The target is a viral A-type inclusion protein from Sphingobacteriaceae.

Target sequence: MKKIFYLLSASTILLGSCQQQATKEAVKHQQLAEEAIMVHDEIMPQIAHFDKTTVKIDSILENLGQVLIKDPKADTATIRIDLITLKSNLEAATENMMTWMKEYNPDSTAVTYQEAEIQKIKAMKKQFEDVSLESNKKLGKL

Starting nanobody, numbered sequentially along its chain: QVQLVESGGGLVQPGRSLRLSCAASGYDISYAPMAWYRQAPGKQRELVASIATERFIEYADSVKGRFTISRDNGKNTVYLQMNSLKPEDTAVYYCNVIIRNYWGQGTQVTVSS

Predicted starting complex, target first:
């Protein structure tokens, strides 16, 4: 009776610990998904801004002669290359975010999946920051 | 706690219009990807329209040119303007926050003579 009772008590404790660990893992994937979505929400306002910047770039590229009137020493060949490159970078950043939104599964219970997606969205945040800095540098002189 | 409340459904004749509203609470939808889905009796739920930004809007082929998705961030509300309604548009319409997979309870639209 004593030995059987101790075995039942040990099994009960082990089962309680497994249920706590499973609950911890379930909460963890939700926390990671919330983190990924919060990073996404920080980036999303910049897409509208990038779209306006693309329109501004197109206007400048159509009227490079106006740059020369304002500054006859301007290197319009370099300005053209820089603005075409900047436009491509703005569009690539926006397209990466649209692709991520289509593919992301916020309901995945796999912690490793959610961890990988956080790394992707953080890399996109860095990409948006880098493109914003390039935009300020290349457009701020014009 | 997030809630999505759809409204504006009803019974209308073919060729008429309805405007559906989805009021969100507990979540700021200003830059969230939002969608309208519908489910007709005995059919699978299907995407009707989605809006991520003003430039990134998608429509099902069956509603393109007739329906317009929009949002009012000041009211935290998404709209579906449904023009030239047809009997095949009869369904329960659901609002959805795509990334977070939040769903409303739906609003019935019935288009019948």
């Amino acid at each position: 009776m004593k030995k059987i009772f101790y075995l039942l008590s040990a099994s009960t404790i082990l089962l309680g610990s497994c249920q706590q660990q499973a609950t911890k893992e379930a909460v963890k994937h939700q926390q990671l998904a919330e983190e990924a979505i919060m990073v996404h929400d920080e980036i999303m306002p910049q897409i509208a801004h990038f779209d306006k910047t693309t329109v501004k770039i197109d206007s400048i590229l159509e009227n490079l002669g106006q740059v020369l009137i304002k500054d006859p020493k301007a290197d319009t060949a370099t300005i053209r290359i820089d603005l075409i490159t900047l436009k491509s970078n703005l569009e690539a950043a926006t397209e990466n975010m649209m692709t991520w939104m289509k593919e992301y599964n916020p309901d995945s219970t796999a912690v490793t999946y959610q961890e990988a997606e956080i790394q992707k969205i953080k890399a996109m945040k860095k990409q948006f920051e880098d493109v914003s800095l390039e935009s300020n540098k290349k457009l701020g002189k014009l | 706690q997030v809630q999505l409340v759809e409204s504006g459904g009803g019974l209308v004749q073919p060729g008429r219009s309805l405007r559906l509203s989805c009021a969100a609470s507990g979540y700021d939808i200003s830059y969230a990807p939002m969608a309208w889905y519908r489910q007709a009796p005995g059919k699978q739920r299907e995407l009707v329209a989605s809006i991520a930004t003003e430039r990134f809007i998608e429509y099902a082929d069956s509603v393109k040119g007739r329906f317009t998705i929009s949002r009012d961030n000041g009211k935290n509300t998404v709209y579906l303007q449904m023009n030239s309604l047809k009997p095949e548009d009869t369904a329960v319409y659901y609002c959805n926050v795509i990334i977070r997979n939040y769903w409303g309870q739906g609003t019935q639209v019935t288009v019948s003579s």

All structures and binding effects described here are computed, not measured.

## Mutant 1: positions 33, 53 and 98

The binder takes P to L at position 33, T to I at position 53 and I to R at position 98, and is predicted to bind better. L33 keeps proline's contact with target M101 but loses H40, while I53 still rests against target I47. Where I98 had no steady partner, R98 lies against target K102 and hydrogen-bonds to its backbone. That may help, though the replacements cannot be judged separately. All three enter the baseline, the design against which a new mutant is compared.

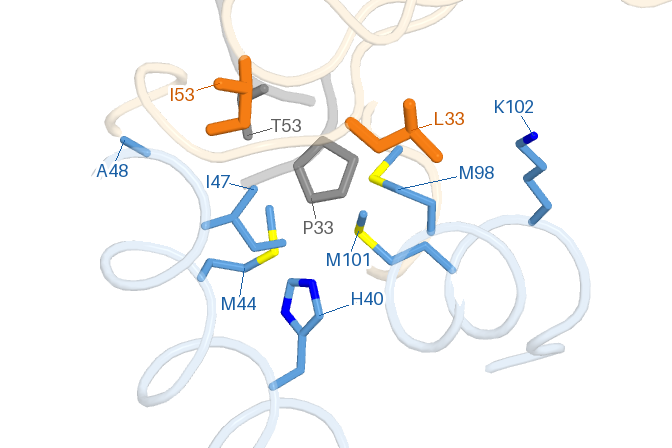
P to L at position 33 and T to I at position 53 near target H40, I47 and M101, with old side chains gray, new ones orange and target residues blue. Dashes in these pictures mark polar contacts in a single prediction; only those that persist from model to model count as bonds in the text.

## Mutant 2: positions 31, 56 and 99

With Y to K at position 31, F to M at position 56 and I to L at position 99, the nanobody is predicted to bind worse. The Y31 ring covers target M44 and P45, which lysine only grazes. M56 keeps target T94 and M98 and adds I47, and L99 retains isoleucine's partners, so the lost ring is the likeliest cause. The baseline stays.

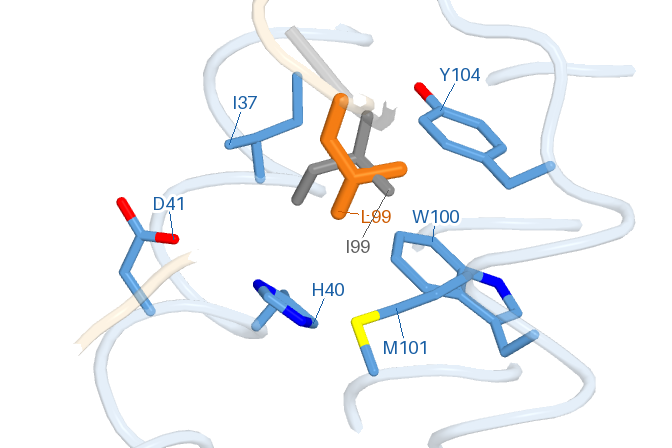
I to L at position 99, with target I37, H40 and M101.

## Mutant 3: positions 99 and 101

This mutant pairs I to Q at position 99 with N to H at position 101. It is predicted to bind worse and is dropped. H101 preserves the hydrogen bond to target D107, but Q99 only brushes target I37, H40 and M101, where isoleucine sat snugly. A polar amide probably suits this largely nonpolar patch poorly.

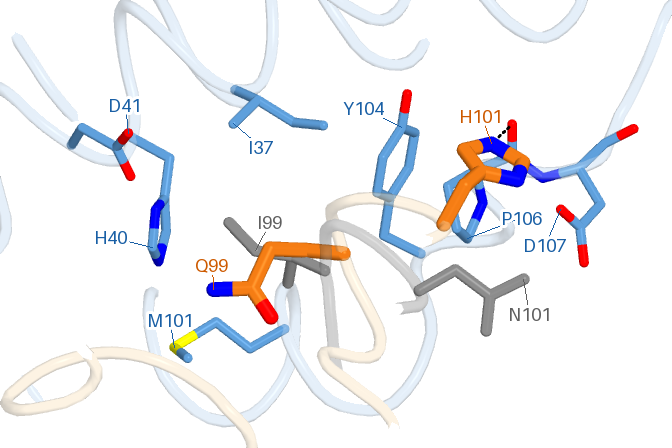
I to Q at position 99 and N to H at position 101, with target I37, H40 and D107.

## Mutant 4: position 33

After L to Y at position 33, the binder is predicted to bind about as well as the baseline. Both side chains lean on target M101. There seems to be room for a ring, but it finds no new partner, and leucine stays.

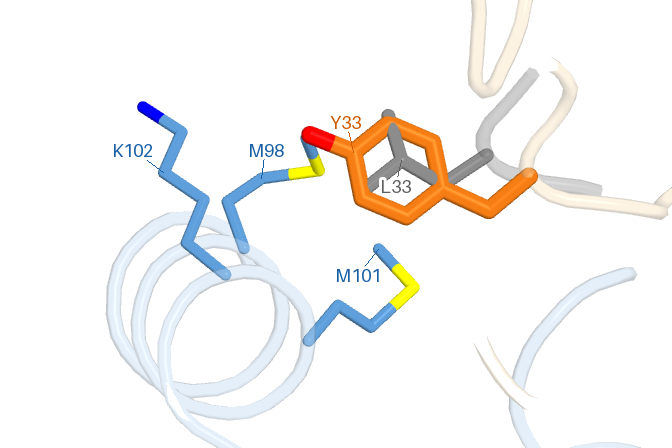
L to Y at position 33, beside target M98, M101 and K102.

## Mutant 5: positions 31 and 33

Y to R at position 31 and L to R at position 33 give a mutant that is predicted to bind worse. Close packing against target M44, P45 and M101 gives way to glancing contact at best, and binder R98 loses its backbone hydrogen bond. Charged side chains are plausibly poor covers for these nonpolar surfaces. Neither is kept.

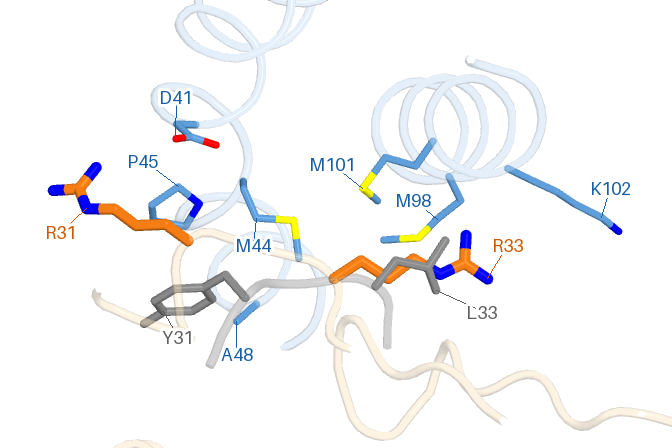
Y to R at position 31 and L to R at position 33, with target M44, P45 and M101.

## Mutant 6: position 100

With R to Y at position 100, the nanobody is predicted to bind worse. Tyrosine still meets target I37 but cannot form arginine's salt bridges with target E34 and D41. Binder I99 picks up target W100 and Y104, apparently without making up the loss. The baseline is unchanged.

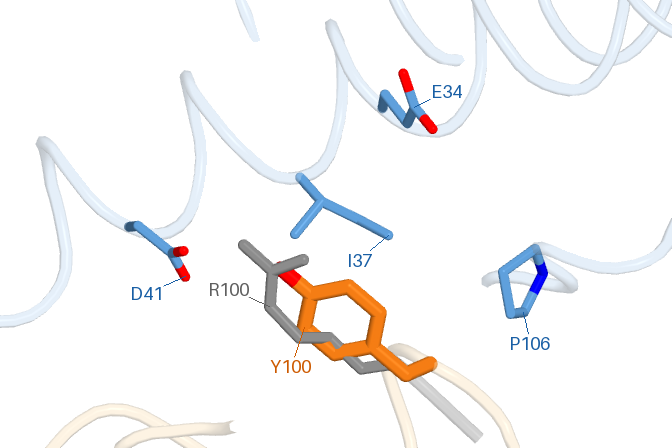
R to Y at position 100, near target E34, I37 and D41.

## Mutant 7: positions 98 and 100

A mutant carrying R to G at position 98 and R to S at position 100 is predicted to bind far worse and is discarded. It cannot be placed reliably on the target, so its contacts are unknown. The arginines reached target K102, E34, I37 and D41, and such small residues presumably offer little in exchange.

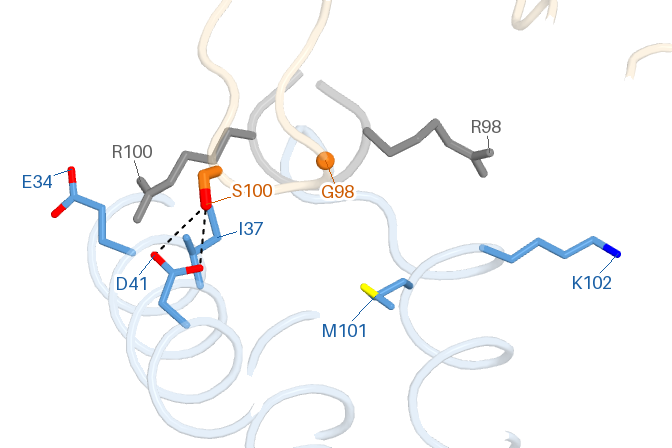
R to G at position 98 and R to S at position 100, with target E34, D41 and K102.

## Mutant 8: positions 31, 98 and 101

The replacements are Y to W at position 31, R to S at position 98 and N to I at position 101, and the result is predicted to bind worse. W31 keeps target M44 and P45 and adds A48. However, S98 lets go of target K102, and the I101 side chain cannot hydrogen-bond to target D107. These losses probably dominate, and the baseline stands.

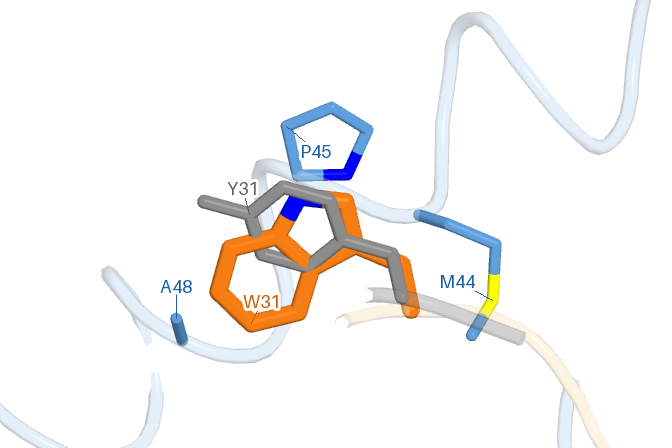
Y to W at position 31, with target M44, P45 and A48.

## Mutant 9: positions 31, 33 and 100

Here Y to V at position 31 joins L to K at position 33 and R to N at position 100. The mutant is predicted to bind far worse, with no dependable bound arrangement, and is set aside. It removes a ring, puts charge where leucine met target M101 and gives up salt bridges; any of these could contribute.

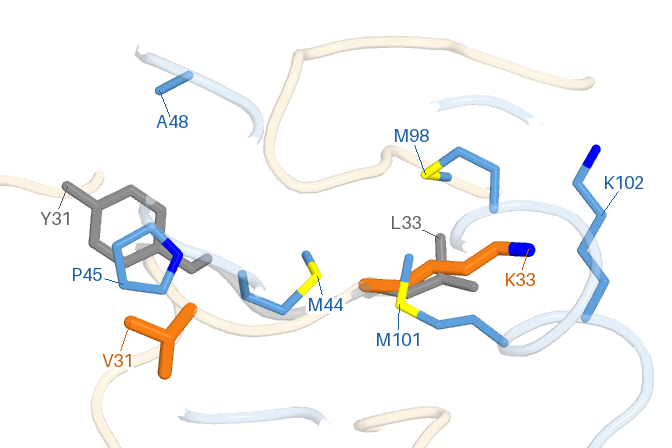
Y to V at position 31 and L to K at position 33, overlaid on the baseline's pose near target M44, P45 and M101.

## Mutant 10: position 33

With only L to I at position 33, the binder is predicted to bind worse, so leucine remains. Both isomers touch target M101, and the contacts do not explain the difference. Isoleucine's branch next to the backbone may fit less comfortably.

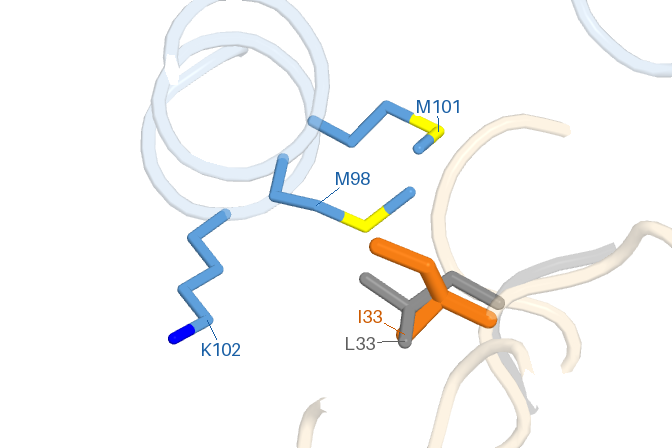
L to I at position 33, beside target M98, M101 and K102.

## Mutant 11: positions 31 and 55

Combining Y to V at position 31 with R to Y at position 55 yields a design that is predicted to bind worse. The shorter V31 reaches target M44 but not P45. Y55 hydrogen-bonds to target D51, where arginine formed a salt bridge. Reduced coverage or lost charge pairing could be responsible, and neither replacement is adopted.

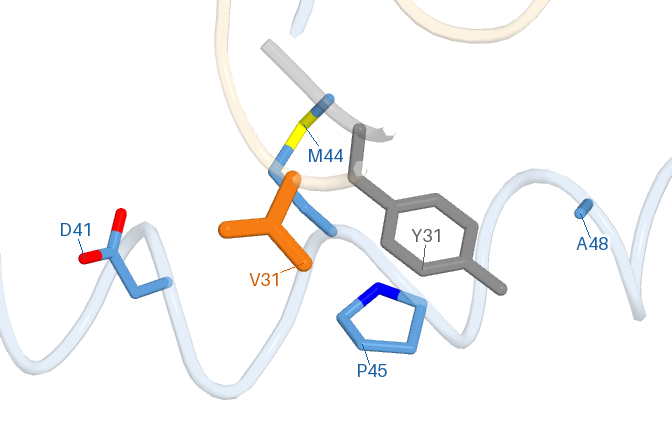
Y to V at position 31, near target M44 and P45.

## Mutant 12: position 99

After I to K at position 99, the nanobody is predicted to bind far worse, and no trustworthy complex emerges. Isoleucine, which stays, nestles against target I37, H40 and M101. Lysine would probably have to shed water from its charged tip to sit there, a costly exchange.

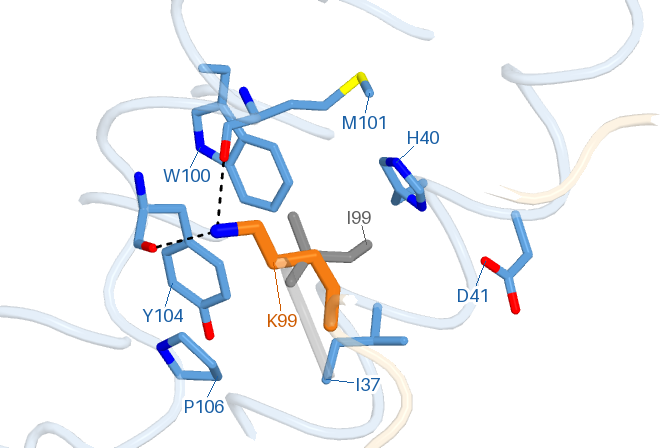
I to K at position 99, among target I37, H40, W100 and M101.

## Mutant 13: positions 33, 98 and 101

This mutant has L to I at position 33, R to H at position 98 and N to H at position 101. It is predicted to bind far worse and is dropped. H98 hydrogen-bonds to the backbone of target M101 instead of K102, H101 keeps target D107, and binder I99 loses target M101. I33 was already unfavorable alone, but these modest contact shifts do not explain so large a fall.

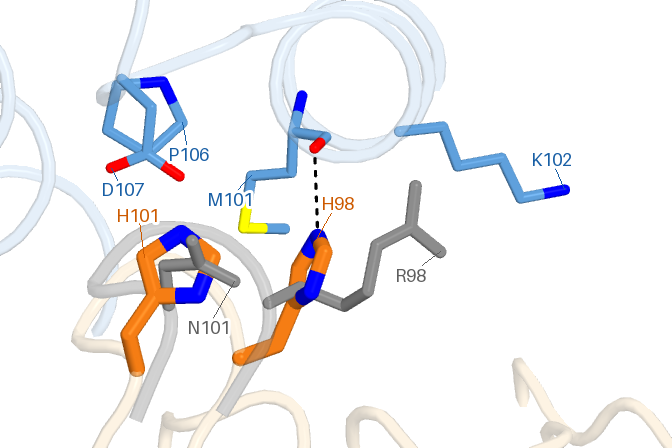
R to H at position 98 and N to H at position 101, with target M101, K102 and D107.

## Mutant 14: position 52

With A to L at position 52, the binder is predicted to bind better. Alanine touches only target M98, whereas leucine spans M44, I47 and M98, probably filling spare hydrophobic space. Elsewhere, binder I99 trades target M101 for W100 and Y104, and binder R100 loses its salt bridge to target E34. This mutant becomes the baseline.

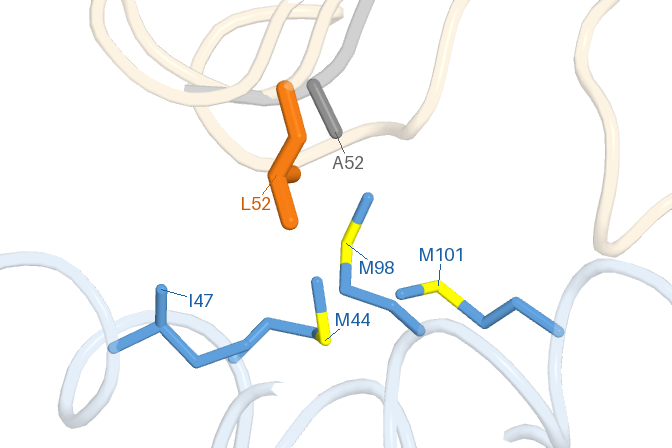
A to L at position 52, with target M44, I47 and M98.

## Mutant 15: position 99

I to V at position 99 leaves predicted binding essentially unchanged. Valine keeps target H40, W100 and Y104 and also meets I37, suggesting that a slightly smaller branched hydrophobe does the same job. The baseline retains isoleucine.

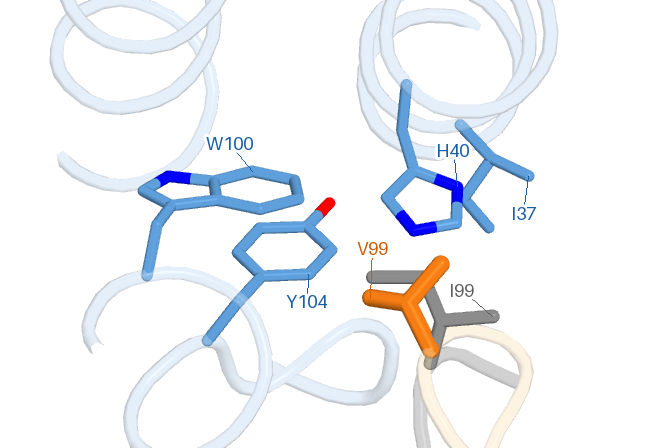
I to V at position 99, among target I37, H40, W100 and Y104.

## Mutant 16: positions 33, 99 and 100

Given L to P at position 33, I to Y at position 99 and R to L at position 100, the nanobody is predicted to bind far worse. Its placement is too uncertain to read contacts from. Tyrosine may crowd the site around target H40, and leucine cannot pair with target D41, but neither effect is isolated. Nothing carries forward.

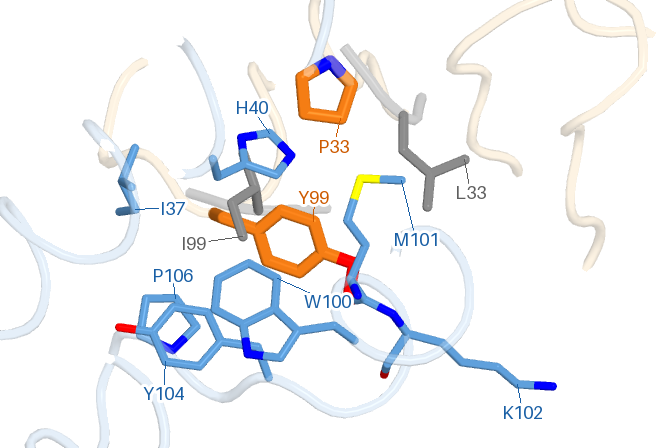
L to P at position 33 and I to Y at position 99, with target H40, M101 and Y104.

## Mutant 17: positions 98 and 100

R to W at position 98 and R to I at position 100 produce a mutant that is predicted to bind better. W98 lies against target K102 without the backbone hydrogen bond, and I100 keeps target I37 without the salt bridge to D41. Binder Y27 now hydrogen-bonds to that aspartate, and binder L33 reaches target K102. Packing around the lysine and a new partner for the aspartate may outweigh the losses, though neither replacement can take the credit alone. Both are kept.

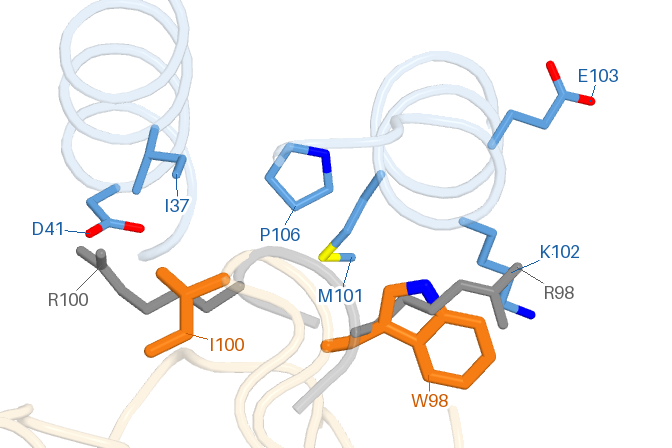
R to W at position 98 and R to I at position 100, with target I37, D41 and K102.

## What this target wants

Mutant 17, which includes the replacements of mutants 1 and 14, is the best design overall and is predicted to bind far better than the starting nanobody.

Final sequence: QVQLVESGGGLVQPGRSLRLSCAASGYDISYALMAWYRQAPGKQRELVASILIERFIEYADSVKGRFTISRDNGKNTVYLQMNSLKPEDTAVYYCNVWIINYWGQGTQVTVSS

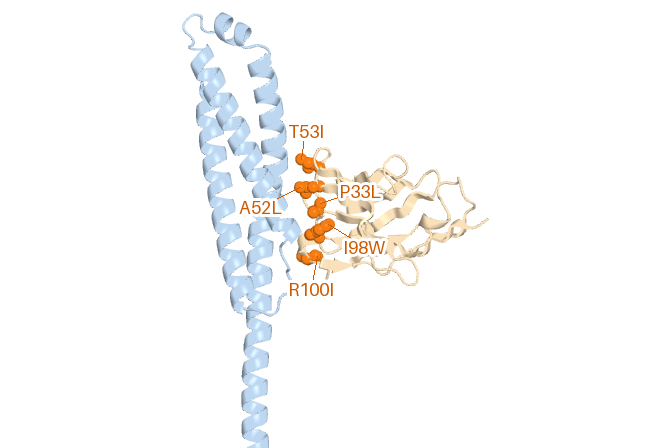
The final complex, with the target pale blue, the binder pale orange and side chains that differ from the start as orange spheres.

The predictions favor hydrophobic coverage of the target's helices. Binder Y31 lays a ring over target M44, P45 and A48, L52 spans target M44, I47 and M98, and binder I53 and F56 extend the packing. Position 33 accepts leucine or tyrosine against target M101. Position 99 suits isoleucine or valine, facing target I37, H40, W100 and Y104.

Polar partners complete the modelled interface: binder R55 and E58 form salt bridges with target D51 and K102, respectively, while binder Y27 and N101 hydrogen-bond to target D41 and D107. At binder positions 98 and 100, tryptophan and isoleucine together are favored over the arginines, so charge there appears dispensable.

The predictions argue against lysine at binder position 99, isoleucine at 33 and tyrosine at 100. Less firmly, because the evidence comes from combined replacements, they disfavor positive charge at 31 or 33, valine at 31, glutamine or tyrosine at 99, and very small residues at 98 and 100.